A nanobody against the allosteric domain of LeuA

The allosteric (dimerisation) domain of a Chitinophagaceae 2-isopropylmalate synthase, LeuA, presents a chemically mixed site, with acidic side chains, aliphatic patches and loops of exposed backbone close together. A binder has to cover the greasy parts while replacing the hydrogen bonds that the polar parts make with water. All structures and binding effects here are computed, and none has been measured.

Target sequence: MKNSYLMHIDEQTTQGIPLEDISFLSSFKANLLEELLEEISVVEVTLSNPGSNEVAALIKVGAQSGEYTGYSVAIRWEAAIAKAFESIRYHIDLIANSPVKENIN

Starting nanobody: QVQLQESGGGLVQAGGSLRLSCTVSGRIPKYLILGWFRQAAGKGREFVAAMRWINGITYHTDSVKGRFTISKDSAKNTMYLQMNSLKPEDTAVYYCAHLRLASRVITPESAANWGQGTQVTVSS

Modelled complex:
Amino acid sequence: MKNSYLMHIDEQTTQGIPLEDISFLSSFKANLLEELLEEISVVEVTLSNPGSNEVAALIKVGAQSGEYTGYSVAIRWEAAIAKAFESIRYHIDLIANSPVKENIN
Amino acid sequence: QVQLQESGGGLVQAGGSLRLSCTVSGRIPKYLILGWFRQAAGKGREFVAAMRWINGITYHTDSVKGRFTISKDSAKNTMYLQMNSLKPEDTAVYYCAHLRLASRVITPESAANWGQGTQVTVSS
């Protein structure tokens, strides 16, 4: 499957997780967000170890409507990525359902 | 990419009406927000009206409330601005805009993308 966005991966864990595997999972999750948003332009994924036996995923997604950030910690790197994307989806839904203040100042 | 094309501008006498159209091409995201702005000669762009596409919630600047109505036709991917009781002060280039989802205040900086604009001239 061909993606129309740039994928930037910063793998900082001691496990040395293959970039191809990170890219595949992250692309799959990012593509699901395009149901809610216009075409995504960039996805940034940073994986690190906040403590022994844990992986933190920091994910930033850029689109015309804004920049969206998700963060999660889990034992497995796949879960950390998945949960970070779920956090992004949750925040997008919250913003989209919040009233825009009509303050034209 | 959300791409926008305005139409329907023209010359009209004060007290008259015009309906502007903004047709959206390409894929429409679930959370699309579209707006109308206008720019009079020598001035900056100012907000006129906006609509959340999915549920039809609308916003209007005070100076056009009661005179301008924003609406849509989902089958045609088109947003409308019905302008009634037009005044010479409404003379401007009118722009359709794709608004950023997270903006709390609607300003020209809220727009991620613009159409090319359509001229509305109201003669006295």
């Amino acid at each position: 499957m061909k993606n129309s966005y740039l994928m930037h991966i910063d793998e900082q864990t001691t496990q040395g997780i293959p970039l191809e595997d990170i890219s595949f999972l992250s692309s799959f999750k990012a593509n699901l967000l395009e149901e809610l948003l216009e075409e995504i332009s960039v996805v940034e994924v940073t994986l690190s170890n906040p403590g022994s036996n844990e992986v933190a995923a920091l994910i930033k997604v850029g689109a015309q409507s804004g920049e969206y950030t998700g963060y999660s910690v889990a034992i497995r790197w796949e879960a950390a990525i998945a949960k970070a994307f779920e956090s992004i989806r949750y925040h997008i839904d919250l913003i989209a359902n919040s009233p825009v203040k009509e303050n034209i100042n | 990419q959300v791409q926008l094309q305005e139409s329907g501008g023209g010359l009209v006498q004060a007290g008259g009406s015009l309906r502007l159209s903004c047709t959206v091409s390409g894929r429409i995201p679930k959370y699309l927000i579209l707006g109308w702005f206008r720019q009079a000669a020598g001035k900056g762009r100012e907000f006129v009206a906006a609509m959340r596409w999915i549920n039809g919630i609308t916003y209007h600047t005070d100076s056009v409330k009661g005179r301008f109505t924003i609406s849509k036709d989902s089958a045609k991917n088109t947003m409308y601005l019905q302008m009634n009781s037009l005044k010479p002060e409404d003379t401007a280039v009118y722009y359709c805009a794709h608004l950023r989802l997270a903006s709390r205040v609607i300003t020209p900086e809220s727009a991620a993308n613009w159409g090319q604009g359509t001229q509305v001239t109201v003669s006295s």

Numbering is sequential along each chain, with no antibody scheme, and every substitution is in the nanobody. Initially, CDR1 lies against target residues 34–38 and the helix containing I92, D93 and A96. CDR2 meets the target from A96 to E102, and CDR3 reaches its Q64, S65, I95, A96 and V100.

1. A112M, in CDR3, is predicted to leave binding about the same. Alanine touches the target's Q64, while methionine also reaches E38 and adds a backbone hydrogen bond to Q64. However, the nanobody's Q1, P29 and H98 lose contacts with target E38 or E39, which may cancel the gain. The starting design stays.

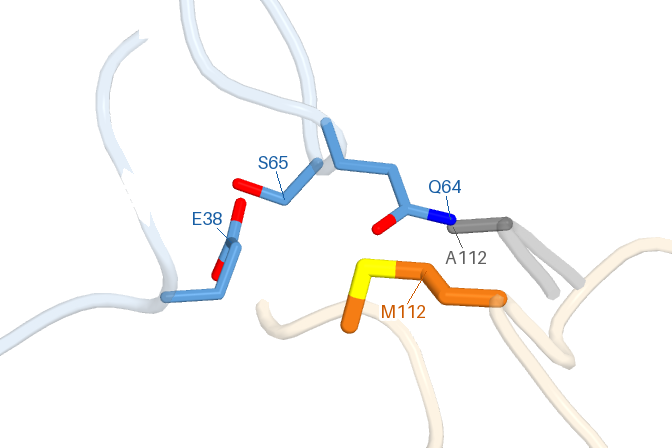
A112M beside target E38, Q64 and S65, with the old side chain gray, the new one orange and target residues blue. In every panel, a dashed line is a polar contact in that particular model; only those that persist from model to model count as bonds in the text.

2. R27E, L101Y, R104E and A112S together are expected to give a far weaker binder. The mutant cannot be placed reliably on the target, so its contacts are unknown. In CDR1, R27 had hydrogen-bonded to the backbone of target E34 and L37. Glutamate cannot donate those bonds and brings negative charge to an acidic stretch, a plausible cause, although the three CDR3 changes may contribute.

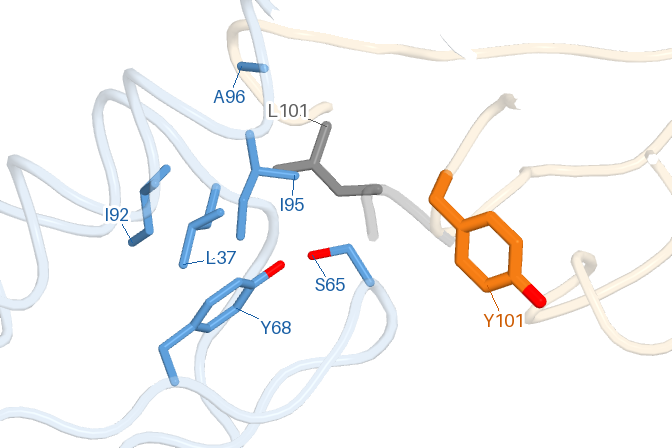
L101Y, laid onto the earlier design's pose, among target L37, S65, Y68, I92, I95 and A96.

3. The combination I33R, R100N, V105Y and A112M is predicted to strengthen binding. In CDR3, the shorter N100 hydrogen-bonds to the backbone of target S65, where arginine used that of Q64. M112 lies against target E38, Q64 and S65, and Y105 rests on target K101 and I104, improving on valine's glancing contact. R33, in CDR1, only grazes the target. Since A112M alone was neutral, the gain probably needs at least one of the others. All four are carried forward.

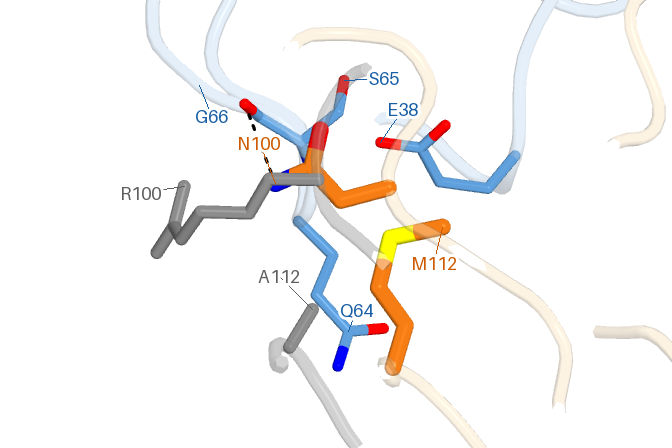
R100N and A112M beside target E38, Q64, S65 and G66.

4. With I28R, in CDR1, the nanobody is expected to be a weaker binder than the best design so far. Neither side chain makes lasting contact with the target, but neighbouring R27 loses its hydrogen bond to the backbone of target L37. Isoleucine may help hold the loop in shape, and it stays.

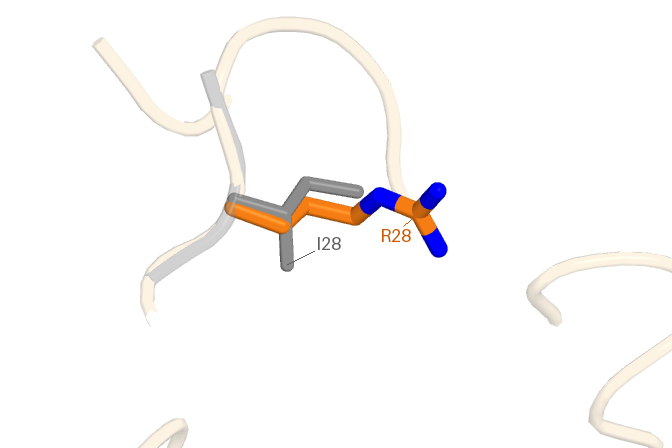
I28R, with no target residue close enough to be drawn.

5. Y31F, also in CDR1, is predicted to weaken binding. Phenylalanine keeps the backbone bond to target L36 and the ring's contacts with L36, I92, D93 and A96. Only the hydrogen bond to target D93 disappears, which suggests that the tyrosine hydroxyl is worth having beside this carboxylate.

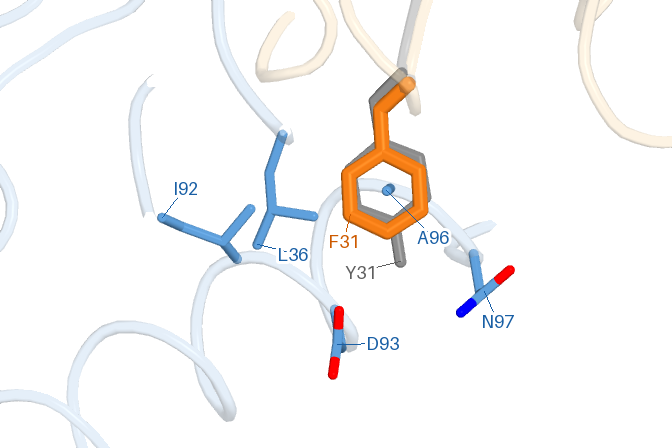
Y31F among target L36, I92, D93, A96 and N97.

6. Y105D makes little difference to predicted binding. Aspartate gives up the contact with target I104 but stays against K101, whose positive charge may compensate. Tyrosine is retained, although a ring seems dispensable at this CDR3 position.

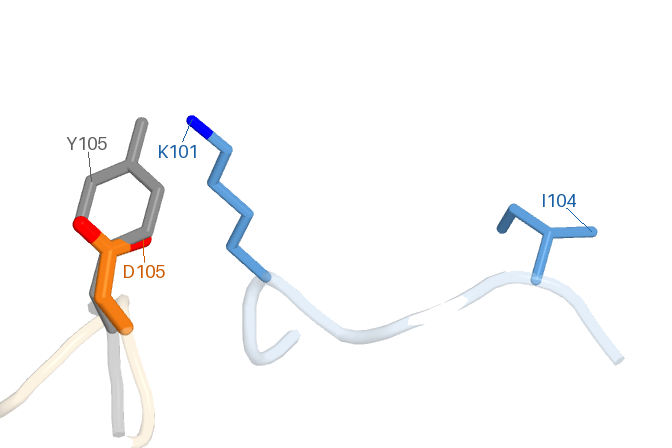
Y105D beside target K101 and I104.

7. A mutant carrying Y31F, R33L, L101F and Y105H is expected to bind more weakly. In CDR3, F101 extends leucine's contact with target I95 to L37, S65, I92 and A96. But F31 again lacks the bond to target D93, H105 only brushes target K101, and L33 remains marginal. Y31F was unfavourable alone, so the larger ring at 101 cannot be judged separately.

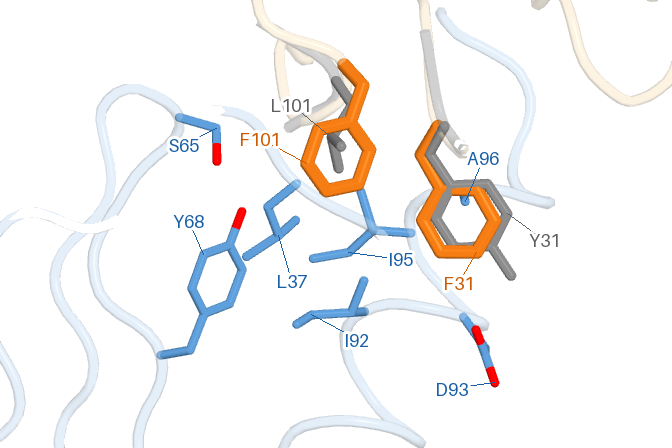
Y31F and L101F among target L37, S65, Y68, I92, D93, I95 and A96.

8. P29W, R52M, N100Q and Y105F are together predicted to weaken binding. W29 covers more of target residues 36–38 than proline does, and F105 lies along target residues 101–103. In CDR2, however, methionine cannot replace R52's hydrogen bonds to the backbone of target N97 and S98, and Q100 loses the bond to target S65. Added surface apparently fails to make up for the lost polar contacts.

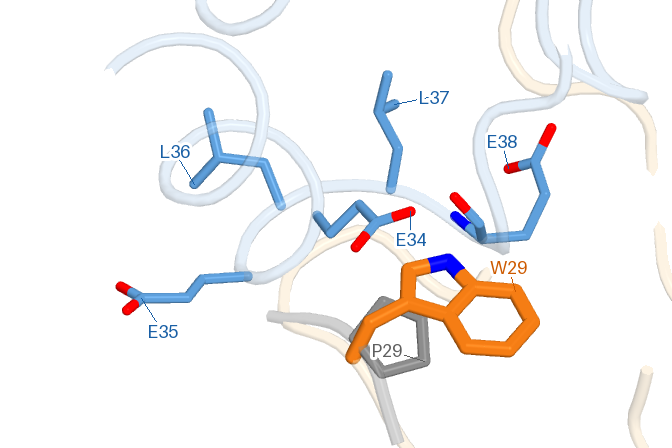
P29W beside target E34, E35, L36, L37 and E38.

9. R52K alone is expected to make a stronger binder. Lysine hydrogen-bonds to the backbone of target A96 and S98, where arginine used N97 and S98, and the nanobody's Y59 gains contact with target E102. A compact ammonium group may suit the carbonyls at this helix end, though the contacts do not fully explain the preference. This becomes the best design so far.

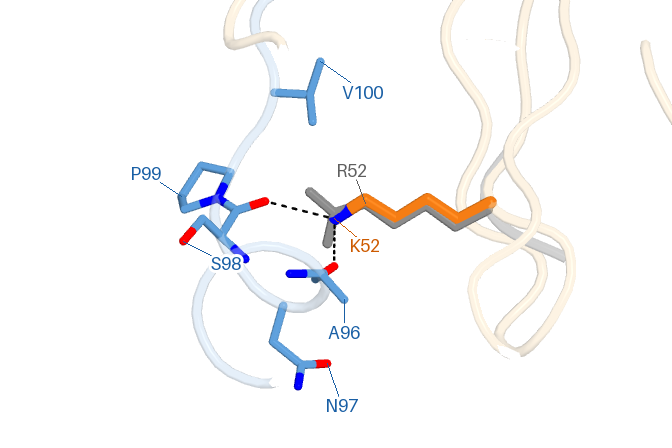
R52K beside target A96, N97, S98, P99 and V100.

10. Pairing L101Y with R104Q in CDR3 is predicted to weaken binding. Y101 spreads from target I95 to L37, S65, I92 and A96 and hydrogen-bonds to Y68. Q104 keeps the backbone bond to target K101 while removing a like charge beside it. Both look helpful locally, but the nanobody's K52 loses its bond to target A96, and its H60 and K65 lose polar contacts with target E102. The bulkier ring may displace the rest of the interface.

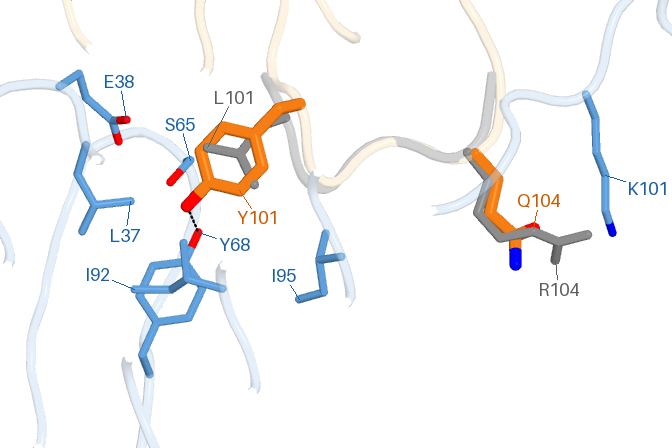
L101Y and R104Q with target L37, E38, S65, Y68, I92, I95 and K101.

11. S103K with I106L, both in CDR3, is predicted to strengthen binding. K103, like serine, only grazes target V100. L106 keeps isoleucine's contact with V100 and backbone bond to target K101, and now also rests against K101 and E102. The nanobody's P29 and L101 gain contacts with target E38 and A96 respectively, although its H60 and K65 let go of E102. Both substitutions are kept.

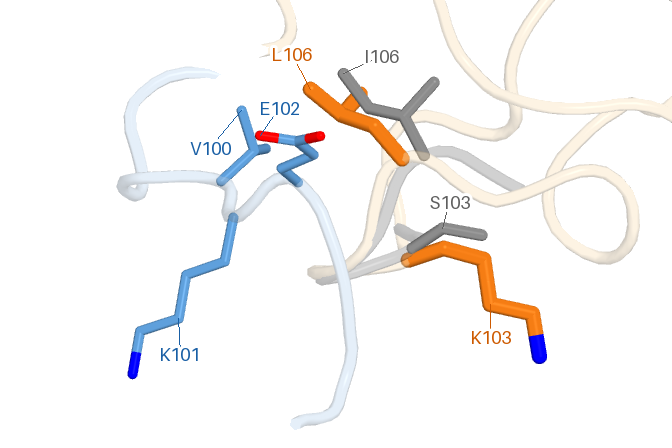
I106L and S103K beside target V100, K101 and E102.

12. N100W plus M112S is expected to give a much weaker binder than the best design so far. Tryptophan touches target E38, Q64 and S65 but loses asparagine's hydrogen bond to the S65 backbone. S112 falls out of contact, giving up methionine's bond to target Q64. The ring may be crowding this polar corner, though either change could be responsible.

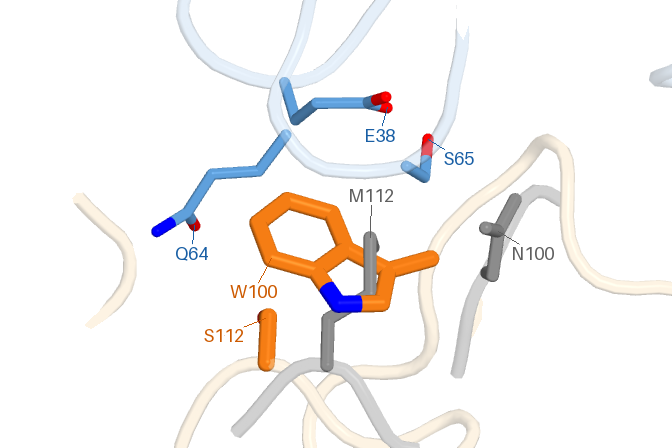
N100W and M112S beside target E38, Q64 and S65.

13. R33M and L101S are predicted to weaken binding sharply. M33 settles against target V100, which arginine only brushed. Serine, though, merely skims I95 and V100, whereas leucine lay against target L37, I95 and A96. Leaving that hydrophobic patch uncovered is the likelier cause.

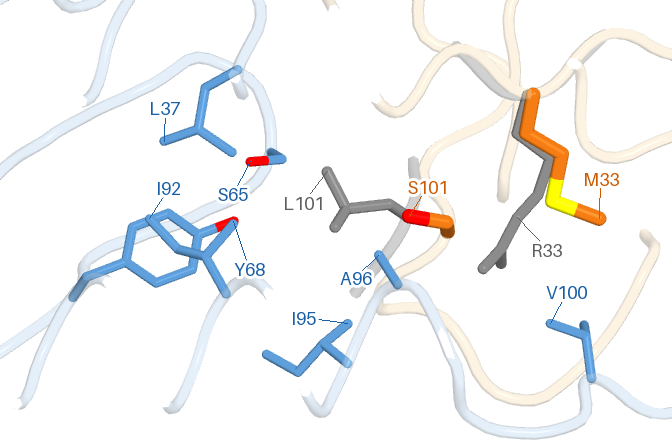
L101S and R33M among target L37, S65, Y68, I92, I95, A96 and V100.

14. R27F, K30R, K52R and Y59T yield what is expected to be a weaker binder. F27 lies against target E34, E38 and E39 but cannot make arginine's hydrogen bonds to the E34 and L37 backbone. R30 and R52 reproduce the lysines' contacts, and T59, in CDR2, trades target V100 for E102. The missing bonds and the reversal of the favourable R52K are both plausible costs.

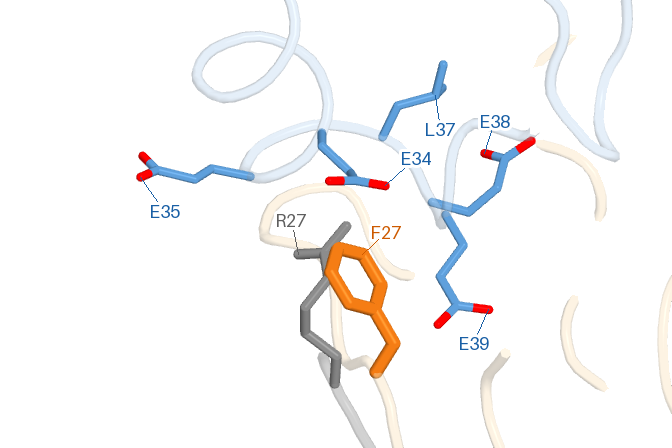
R27F beside target E34, E35, L37, E38 and E39.

15. The set I28L, K103R, Y105T and M112L is predicted to weaken binding. L28 and R103 make no sustained target contact. T105 barely reaches target K101, and the nanobody's L106 loses its backbone bond to that residue. L112 touches only target Q64, without methionine's hydrogen bond. CDR3 seems to loosen at both places, despite a restored salt bridge between nanobody K65 and target E102.

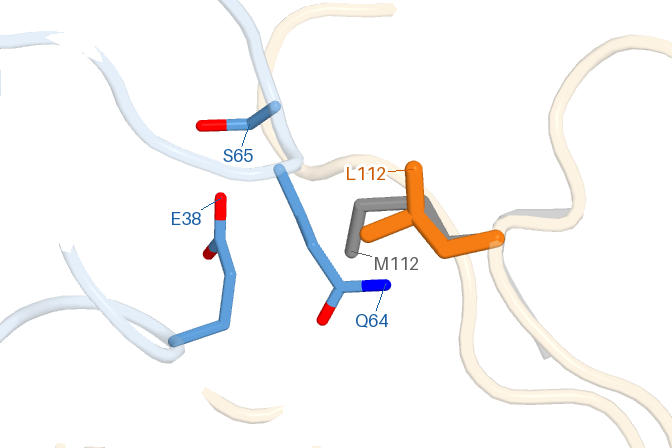
M112L beside target E38, Q64 and S65.

16. Reverting with L106I is expected to give a weaker binder. Isoleucine keeps target V100 and the backbone bond to K101 but no longer nestles against K101 and E102, and the nanobody's Y105 loses target I104. New bonds from its R33 to the backbone of target I95 and A96 do not compensate. Leucine, branching farther from the backbone, appears to fit better, which supports its role in mutant 11.

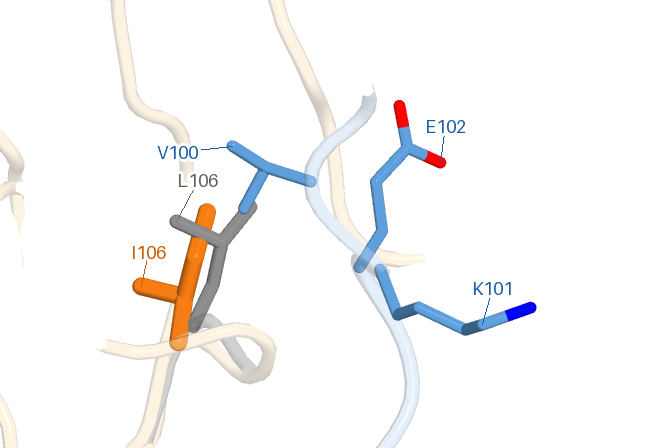
L106I beside target V100, K101 and E102.

The overall best is mutant 11, which carries I33R, R52K, R100N, S103K, V105Y, I106L and A112M. It is predicted to bind far more strongly than the starting design, with a confidently modelled interface.

Final nanobody: QVQLQESGGGLVQAGGSLRLSCTVSGRIPKYLRLGWFRQAAGKGREFVAAMKWINGITYHTDSVKGRFTISKDSAKNTMYLQMNSLKPEDTAVYYCAHLNLAKRYLTPESAMNWGQGTQVTVSS

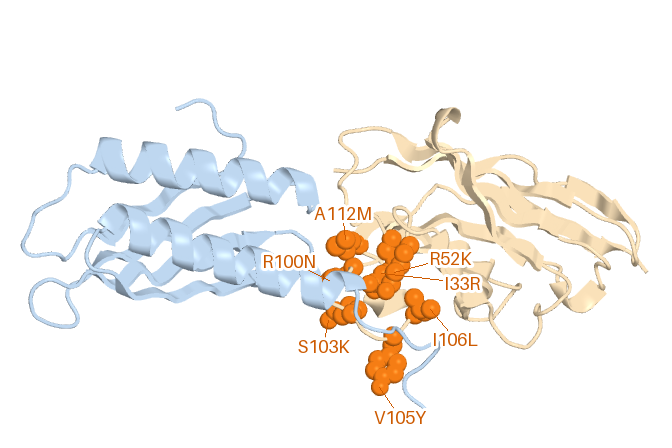
The final complex, with the target pale blue, the nanobody pale orange and side chains that differ from the start as orange spheres.

Against this target, the predictions favor hydrogen-bond donors aimed at exposed backbone, combined with well-fitted aliphatic side chains. Single substitutions give the clearest evidence: tyrosine at nanobody position 31 for target D93, lysine at 52 for the A96 and S98 backbone, leucine at 106 along target V100 to E102, and isoleucine rather than arginine at 28.

Combined mutants suggest keeping R27 for the backbone of target E34 and L37, N100 for that of S65, M112 beside target E38 and Q64, and L101 over target L37, I95 and A96. Position 105 accepts tyrosine or aspartate. The predictions argue against removing these donors, putting an acid at 27 or shrinking 101 to serine. New aromatic rings at 27, 29, 100 or 101 also deserve caution: they can touch more of the target, yet every mutant carrying one is predicted to bind more weakly.